Interviewer: What surface of the target does this antibody Fv cover?

Designer: A patch of helices and adjoining loops on L-dopachrome isomerase from Oppiidae, where charged, polar and hydrophobic side chains mingle. All structures and effects on binding here are computed predictions, not measurements.

Interviewer: The target sequence is: MPFLHLYTTLPAHRVPQDFSQKTGVLLSQLLGKPAEIINIHVITEQNIYQGTDPDRLKPNGYAVIRSVGTGSPDDIKRTIAELTAHVKQTLGIDEKQFFVFIIDVDPNLVGKHGKVLADLLICPSKGY

The starting Fv is: VH: QVELVQSGAEVKKPGESLKISCKGSGYTKTSIRAGWVRQAPGKGLEWMGEIWYIISMTEYSPSFQGQVTISADKSISTAYLQWSSLKASDTAMYYCARTHFTSIGFAYWGQGTLVTVSS VL: DIALTQPASVSGSPGQSITISCTGTSSLIGDYDYVSWYQQHPGKAPKLMIYEVSKRPSGVSNRFSGSKSGNTASLTISGLQAEDEADYYCSSYDNSGNRRVFGGGTKLTVL

Predicted structure:
Amino acid sequence: MPFLHLYTTLPAHRVPQDFSQKTGVLLSQLLGKPAEIINIHVITEQNIYQGTDPDRLKPNGYAVIRSVGTGSPDDIKRTIAELTAHVKQTLGIDEKQFFVFIIDVDPNLVGKHGKVLADLLICPSKGY
Amino acid sequence: QVELVQSGAEVKKPGESLKISCKGSGYTKTSIRAGWVRQAPGKGLEWMGEIWYIISMTEYSPSFQGQVTISADKSISTAYLQWSSLKASDTAMYYCARTHFTSIGFAYWGQGTLVTVSS
Amino acid sequence: DIALTQPASVSGSPGQSITISCTGTSSLIGDYDYVSWYQQHPGKAPKLMIYEVSKRPSGVSNRFSGSKSGNTASLTISGLQAEDEADYYCSSYDNSGNRRVFGGGTKLTVL
């Protein structure tokens, strides 16, 4: 279920073709969730103003991670740090122009396949 | 305080295999990528490739794709460079290097491993 | 195909300022702030002097500065000292090809 939305001023052609795949694998490792349930949405060419760059000389952006479970405080620190470094390496957005928001979502408030996600997480066990 | 210590010099013959190592210390969260850089005698620096060890993904220079294997052991923070069949043209100094996690550049460098391949 | 071009050599006298150029493409230099500069003394490993065009790592003298204009990056060394005599390499990252590139290197001689 985890979703990452990345908003950036960068034009679409400046995003490498494998960025979403690499980012999905990274979040899988950081969140401890299977890569196949991770969703990456990159939204380019956005009009984003940051007061720290009033002349708009630098590319900028931010990411919002929505996940059922976000880990310990140390896990959150690592997620923020690793994602920021990855975005800098692959998109060229400096850490001073990039923000990360991590939102722990209630599975009772998430819909999947037309059903409440919390109900889908209740799975018949193999005898435990 | 990050230190990178490479394995010792090697003298080899053409056709032999070799695996050299680079052990990092003094960090846990400050290195994202580990790379290998070749310097032939009297020549410049040449990026061979690098591993992003948290996701075990390796990128190679086109010049070295299929020629070497880059790998890592995350439990002891060691990176490896391996040849299955050495050539005389592989004679060079080999540096390992690592990024600082807030930087794109190679902030940390090993001392180098001299590999000599001659018959 | 993708390359960073540096002069083969540059020289200066103690106390002077010198500049080493590094010319590439928009994908290597113009569009991104990836350029780094490395100093290498004979027989030694390279040392990072400048990263992200103009930033200095802790412990690097403020005599070293970096800049770029268009597709050309520059390393400037002011107040030349004998210890500055070394080889200097620029480097950048190509996001389209997922690879790093080093320039050919510049030998700095302090006369």
């Amino acid at each position: 279920m985890p979703f990452l939305h990345l908003y950036t001023t960068l034009p679409a052609h400046r995003v490498p073709q494998d960025f979403s795949q690499k980012t999905g694998v990274l979040l899988s490792q950081l969140l401890g969730k299977p890569a196949e349930i991770i969703n990456i949405h990159v939204i380019t060419e956005q009009n984003i103003y940051q007061g720290t760059d009033p002349d708009r000389l630098k590319p900028n952006g931010y990411a919002v991670i929505r996940s059922v479970g976000t880990g310990s405080p140390d896990d959150i620190k690592r997620t923020i740090a690793e994602l920021t470094a990855h975005v800098k390496q692959t998109l060229g957005i400096d850490e001073k122009q990039f923000f990360v928001f991590i939102i722990d979502v209630d599975p009772n408030l998430v819909g999947k396949h037309g059903k409440v996600l919390a109900d889908l997480l209740i799975c018949p066990s193999k005898g435990y | 305080q990050v230190e990178l210590v490479q394995s010792g010099a090697e003298v080899k013959k053409p056709g032999e295999s070799l695996k050299i190592s680079c052990k990092g210390s003094g960090y846990t969260k400050t290195s994202i990528r580990a790379g290998w850089v070749r310097q032939a005698p009297g020549k410049g620096l040449e990026w061979m490739g690098e591993i992003w060890y948290i996701i075990s993904m390796t990128e190679y220079s086109p010049s070295f794709q299929g020629q070497v294997t880059i790998s890592a052991d995350k439990s002891i923070s060691t990176a490896y460079l391996q040849w299955s069949s050495l050539k005389a043209s592989d004679t060079a100094m080999y540096y390992c290097a690592r990024t600082h996690f807030t930087s794109i550049g190679f902030a940390y460098w090993g001392q180098g491993t001299l590999v000599t391949v001659s018959s | 195909d993708i390359a960073l071009t540096q002069p083969a050599s540059v020289s200066g006298s103690p106390g002077q300022s010198i500049t080493i150029s590094c010319t590439g493409t928009s994908s290597l230099i113009g569009d991104y702030d990836y350029v780094s500069w490395y100093q290498q003394h004979p027989g030694k490993a390279p040392k990072l002097m400048i990263y992200e065009v103009s930033k200095r790592p802790s412990g690097v003298s403020n005599r070293f500065s970096g800049s770029k204009s268009g597709n050309t990056a520059s390393l400037t060394i002011s107040g030349l000292q004998a210890e500055d005599e070394a080889d200097y390499y620029c480097s950048s990252y190509d996001n389209s090809g997922n690879r790093r590139v080093f320039g050919g290197g510049t030998k700095l001689t302090v006369l």

H: and L: mark its heavy and light chains, target residues have no prefix, and numbering is sequential along each chain. The best design so far is the reference. Is this binder improved by L:Asn98→Asp?

Designer: It appears not; predicted binding worsens. Neither the start nor this CDR-L3 variant has a reliable placement on the target, so contacts cannot say why.

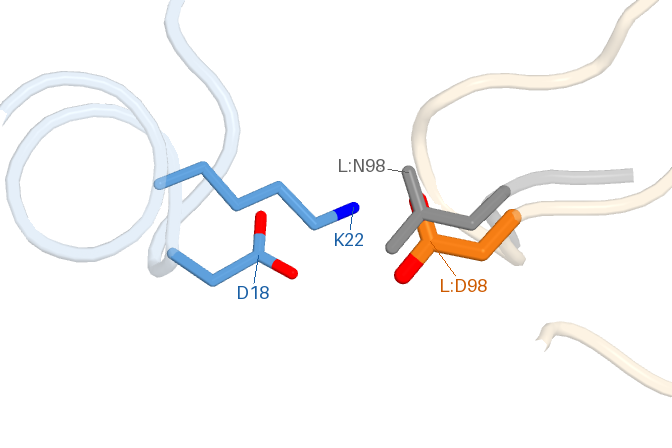
L:Asn98→Asp is shown with the old side chain gray, the new one orange, and target residues Asp18 and Lys22 blue. In every panel, a dashed line is a polar contact in that particular model; a bond that most other predictions lack is treated as absent in the text.

Interviewer: H:Trp52→Glu: good idea or bad idea for binding?

Designer: Bad idea; modelled binding drops. A large aromatic in CDR-H2 becomes an acid, but the placement stays uncertain, and so does the cause.

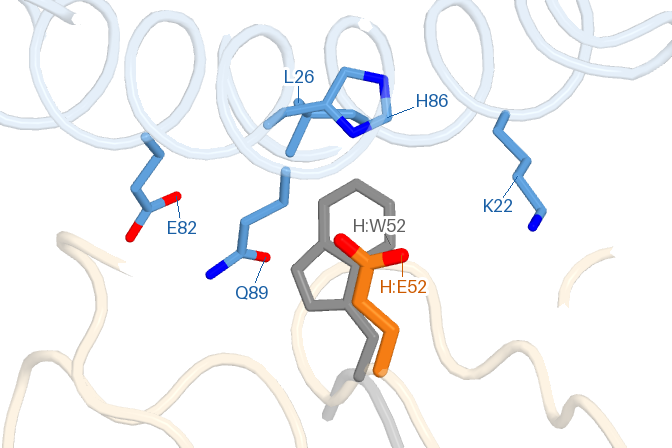
H:Trp52→Glu is shown with target Lys22, Leu26, Glu82, His86 and Gln89.

Interviewer: Could H:Thr102→Asp give the binder a tighter hold?

Designer: Yes, a tighter predicted hold, and this becomes the reference. The Fv now settles into a defined position, with this CDR-H3 residue hydrogen-bonding through its backbone to Lys88. A negative charge may suit that lysine's neighbourhood.

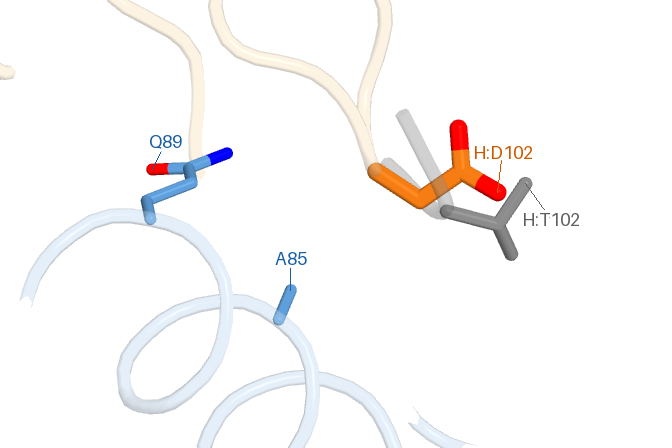
H:Thr102→Asp is shown with target Ala85 and Gln89.

Interviewer: Is the reference improved by L:Tyr34→Leu?

Designer: It appears not; predicted binding worsens sharply. This CDR-L1 tyrosine hydrogen-bonds to the backbone of Lys88, Gln89 and Gly92 and lies against Gln89 and Gly92. Leucine has neither hydroxyl nor ring, which probably explains why the variant no longer docks reliably.

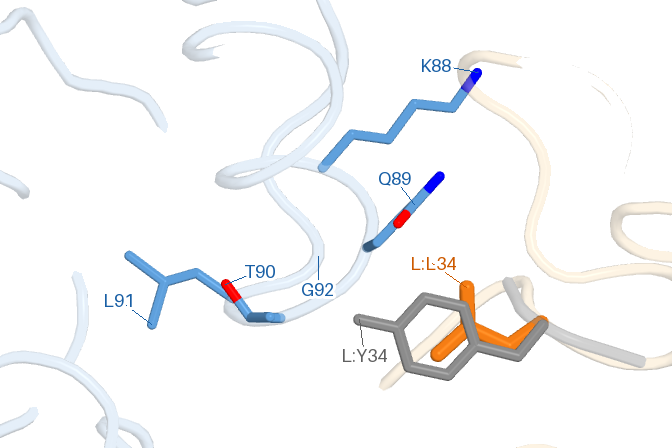
L:Tyr34→Leu is overlaid on the reference pose beside target residues Lys88 to Gly92.

Interviewer: H:Ile32→Arg + H:Ile55→Leu: good idea or bad?

Designer: Good idea; predicted affinity rises greatly, and both replacements are kept. In CDR-H1, H:Ile32 has no steady partner, whereas arginine forms a salt bridge with Glu82, rests on Ala85 and hydrogen-bonds to Gln89. In CDR-H2, leucine covers Lys22, Val25 and Leu26 just as isoleucine does. Nearby, H:Trp52 trades Lys22 and His86 for Thr90, and L:Asn95 gains a bond to the Gln89 backbone. The arginine's contacts are suggestive, but neither replacement is tested alone.

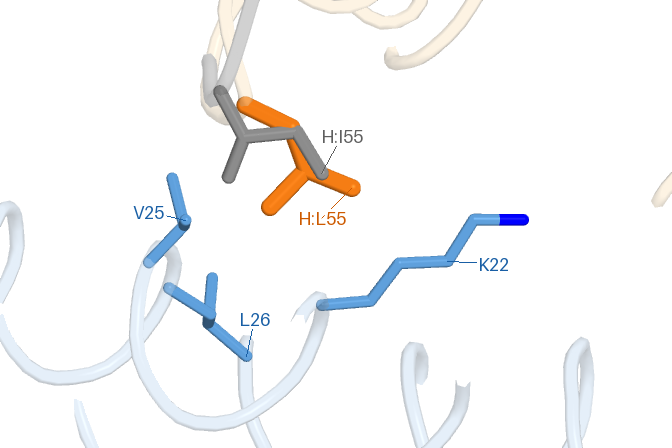
H:Ile55→Leu is shown with target Lys22, Val25 and Leu26.

Interviewer: Could H:Leu55→Glu tighten the hold?

Designer: No, a much looser hold is expected, with no dependable placement. Val25, Leu26 and the hydrocarbon stem of Lys22 form a greasy patch, where burying a carboxylate is probably costly despite the lysine's charge.

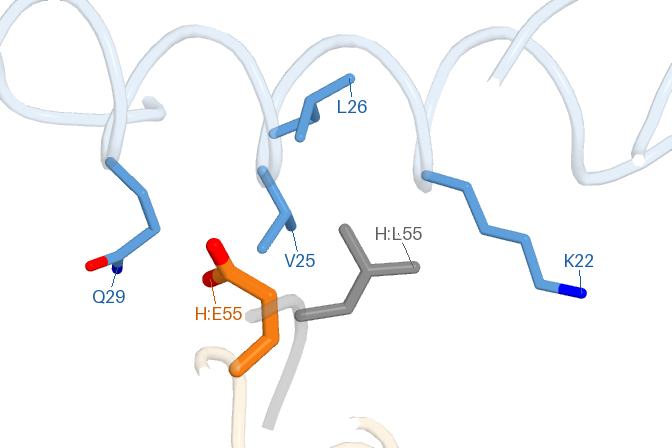
H:Leu55→Glu is overlaid on the reference pose beside target Lys22, Val25, Leu26 and Gln29.

Interviewer: Is the binder improved by H:Arg33→His?

Designer: It appears not; computed binding is far worse, and the pose becomes uncertain. This CDR-H1 arginine only grazes Gln89, so its target contacts do not explain the loss.

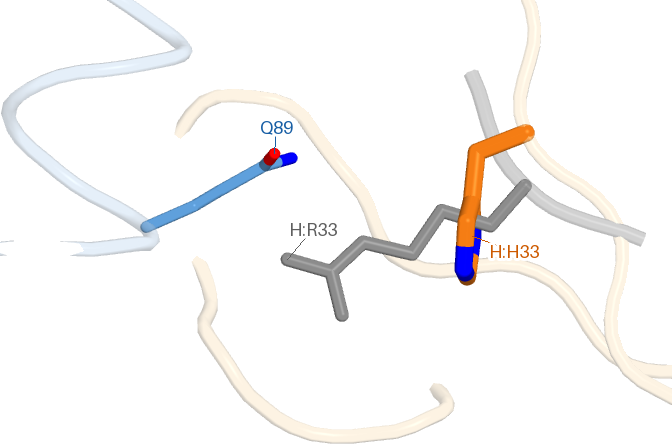
H:Arg33→His is shown with target Gln89.

Interviewer: L:Asn95→Thr: good or bad for binding?

Designer: Neither, really. Predicted binding holds steady, and the reference stays. Threonine in CDR-L3 still leans on Thr90 but loses asparagine's hydrogen bonds to the Gln89 and Thr90 backbone. A new bond from L:Tyr32 to Arg14 may compensate.

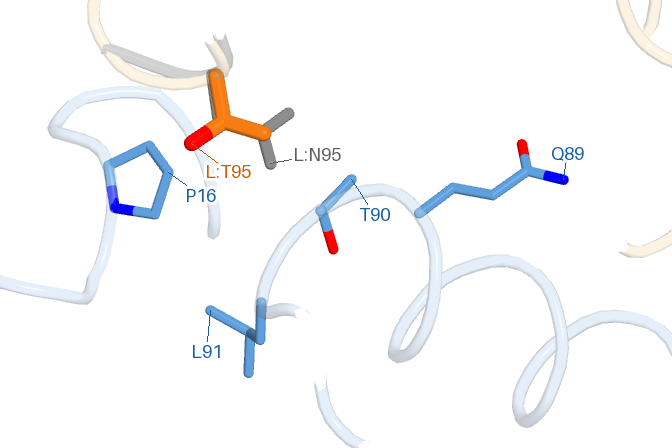
L:Asn95→Thr is shown with target Pro16, Gln89, Thr90 and Leu91.

Interviewer: Could L:Asn98→Asp give a tighter hold when made in the current reference?

Designer: No, the modelled hold is looser. Asparagine hydrogen-bonds to both Asp18 and Lys22. Aspartate makes a salt bridge with Lys22 but puts its charge beside Asp18, and H:Ile104 loses touch with Gln89. A neutral amide seems better suited to this mixed pair of charges.

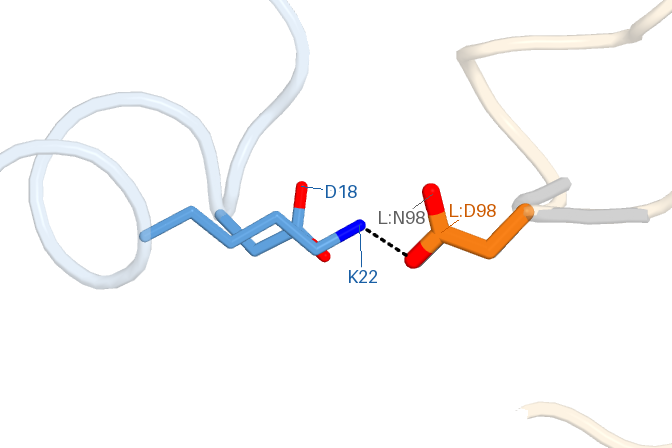
L:Asn98→Asp is shown with target Asp18 and Lys22.

Interviewer: Is the binder improved by L:Tyr32→His?

Designer: It appears not; predicted binding hardly changes, so tyrosine stays. Its ring in CDR-L1 lies against Arg14, Leu91 and Gly92, while histidine merely brushes Gly92. A new salt bridge from L:Asp31 to Arg14 may offset the lost packing.

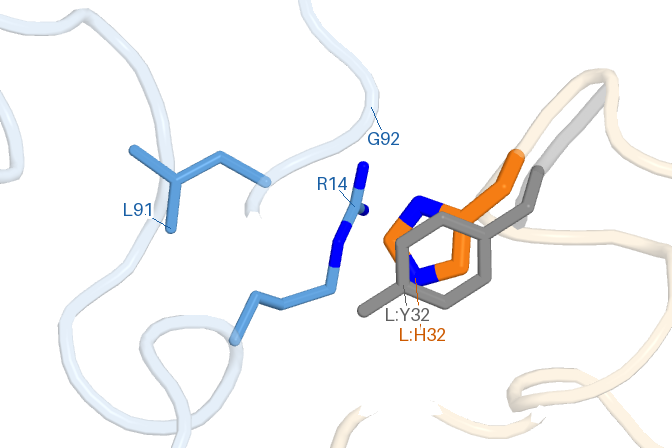
L:Tyr32→His is shown with target Arg14, Leu91 and Gly92.

Interviewer: And H:Tyr53→Arg, good idea or bad?

Designer: Good idea; expected affinity rises, making this the reference. Neither residue at this CDR-H2 position touches the target consistently, so the benefit may be indirect: H:Trp52 regains Lys22, and L:Tyr32 gains a hydrogen bond to Arg14.

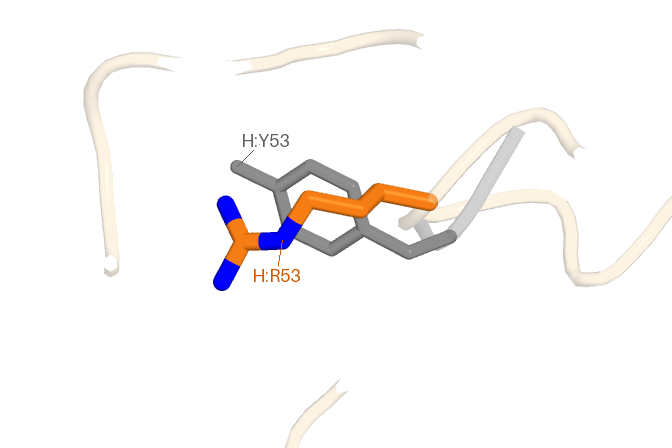
H:Tyr53→Arg is shown with no target residue close enough to draw.

Interviewer: Could H:Arg33→Gln + L:Tyr32→Arg strengthen the hold?

Designer: No, the predicted hold is far looser, and no convincing pose remains. The light-chain replacement swaps a ring that contacts Arg14, Leu91 and Gly92 for a charge that could repel Arg14. But H:Arg33, lightly touching Gln89, is already known to be sensitive, so either change could be responsible.

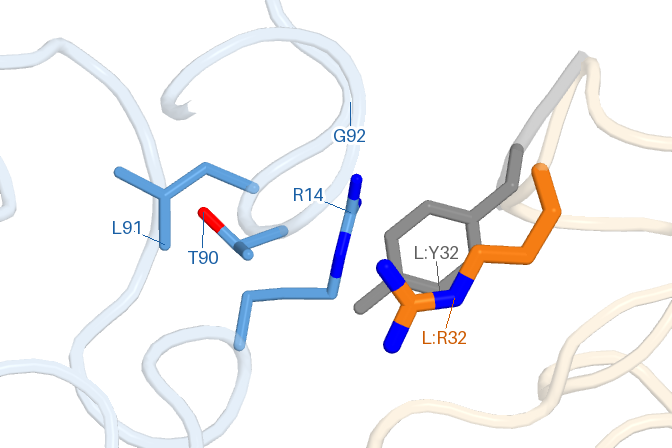
L:Tyr32→Arg is overlaid on the reference pose beside target Arg14, Thr90, Leu91 and Gly92.

Interviewer: Is the reference improved by H:Arg33→Leu?

Designer: It appears not; modelled binding falls steeply. Leucine skims Gln89 as arginine does, yet H:Phe101 loses its backbone bond to Gln89, and CDR-L1 loses packing against Arg14 and Leu91. The arginine may help hold the surrounding loops in shape.

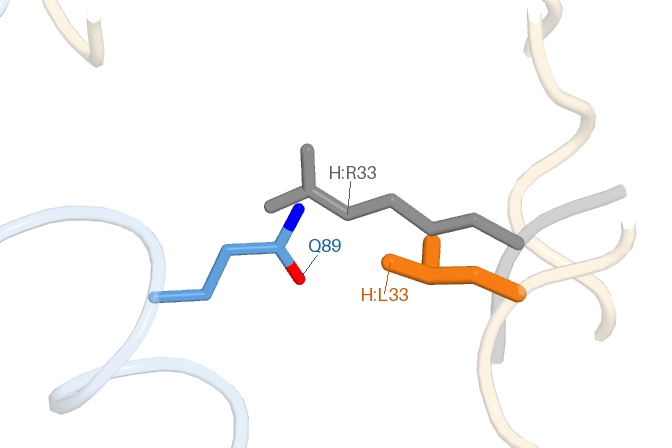
H:Arg33→Leu is shown with target Gln89.

Interviewer: H:Ser103→Leu + L:Asn95→Val: good idea or bad?

Designer: Bad idea; predicted binding drops. In CDR-H3, leucine makes a backbone bond to Gln89, which serine scarcely reaches, and H:Asp102 gains a salt bridge with Lys88. Valine meets Pro16 and Thr90 but lacks asparagine's hydrogen bonds, while H:Trp52 leaves Lys22 and H:Phe101 leaves Glu82. The losses apparently outweigh the gains, though neither replacement can be blamed alone.

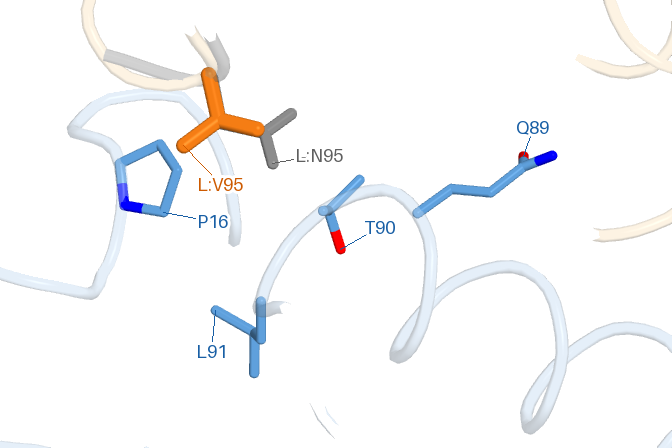
L:Asn95→Val is shown with target Pro16, Gln89, Thr90 and Leu91.

Interviewer: Could H:Ser103→His give a tighter hold?

Designer: No, the computed hold stays similar, and serine is retained. Both residues only brush Gln89, so the ring seems to add little.

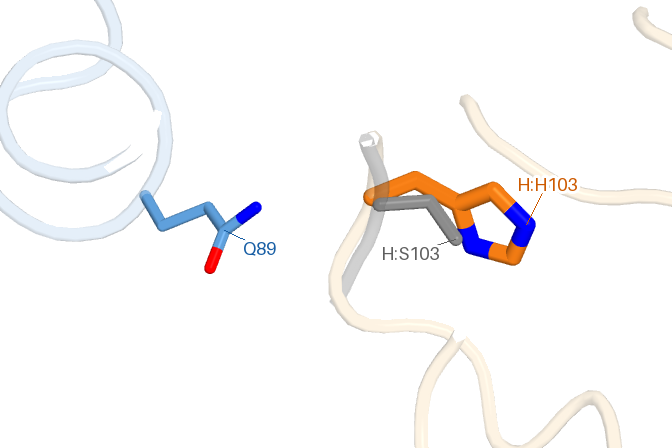
H:Ser103→His is shown with target Gln89.

Interviewer: Is the binder improved by L:Tyr34→His?

Designer: It appears not; predicted binding worsens. Histidine keeps the packing and backbone bond at Gln89 but misses Lys88 and Gly92. Its CDR-L1 neighbours gain contacts while the heavy chain sheds some. A shorter polar ring seems to do part of tyrosine's job, and more than leucine can.

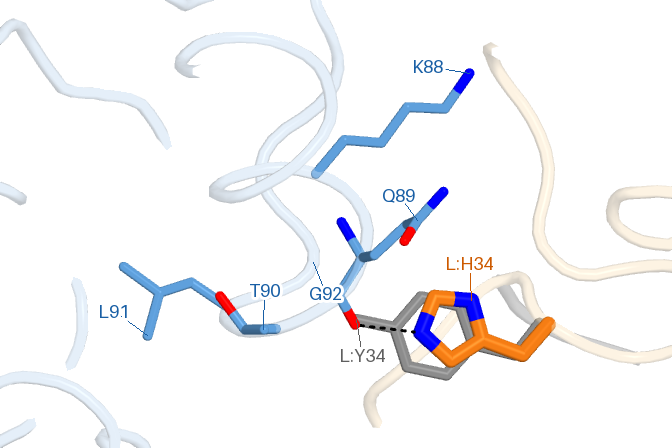
L:Tyr34→His is shown with target residues Lys88 to Gly92.

Interviewer: L:Asp31→Gln: good or bad for binding?

Designer: Bad; predicted binding drops a long way. Both residues lie against Arg14 and bond to it through their backbone, so the local contacts do not explain it. Elsewhere H:Asp102 gains contacts, but L:Tyr34 loses packing with Gln89 and H:Phe101 with Glu82. Removing a negative charge from CDR-L1 near Arg14 may matter.

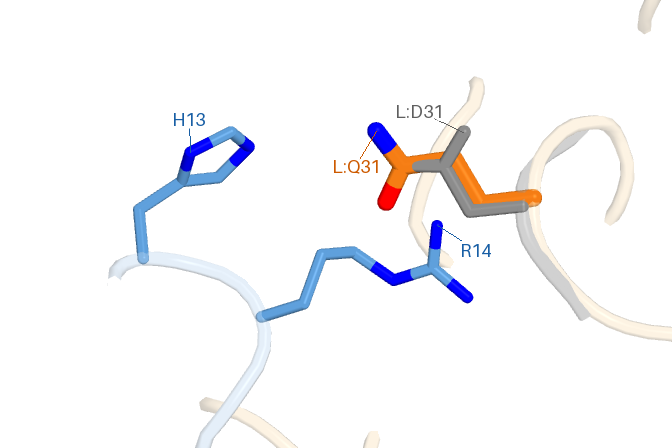
L:Asp31→Gln is shown with target His13 and Arg14.

Interviewer: Which design comes out best overall?

Designer: The one carrying H:Ile32→Arg + H:Tyr53→Arg + H:Ile55→Leu + H:Thr102→Asp. It is predicted to bind far better than the start, with moderate confidence in its interface.

Its sequence is: VH: QVELVQSGAEVKKPGESLKISCKGSGYTKTSRRAGWVRQAPGKGLEWMGEIWRILSMTEYSPSFQGQVTISADKSISTAYLQWSSLKASDTAMYYCARTHFDSIGFAYWGQGTLVTVSS VL: DIALTQPASVSGSPGQSITISCTGTSSLIGDYDYVSWYQQHPGKAPKLMIYEVSKRPSGVSNRFSGSKSGNTASLTISGLQAEDEADYYCSSYDNSGNRRVFGGGTKLTVL

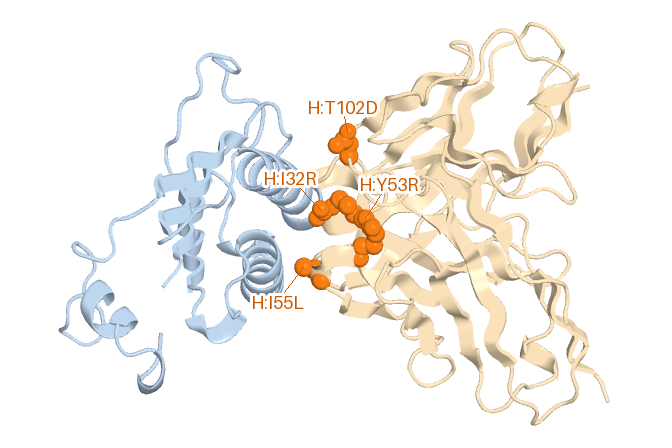
The whole final complex is shown with the target pale blue, the binder pale orange, and side chains that differ from the start as orange spheres.

Interviewer: So what does this target want from a binder?

Designer: The predictions favor hydrophobic side chains over Lys22, Val25 and Leu26, supplied by H:Trp52, H:Ile54, H:Leu55 and H:Met57, with H:Glu59 pairing with the lysine. Along the helix from Glu82 to Gln89, they favor a long, positive H:Arg32 alongside the aromatic H:Phe101, and an acid at H:102. The backbone at that helix's end suits the ring and hydroxyl of L:Tyr34, while Arg14 suits the acidic L:Asp31. Arginine is also preferred at H:33 and H:53, despite little direct contact.

Threonine at L:95 and histidine at L:32 or H:103 appear tolerated. The predictions argue against putting an acid at H:55 or L:98, shortening L:Tyr34, swapping L:Asp31 for glutamine, or treating H:Arg33 as dispensable because it hardly meets the target.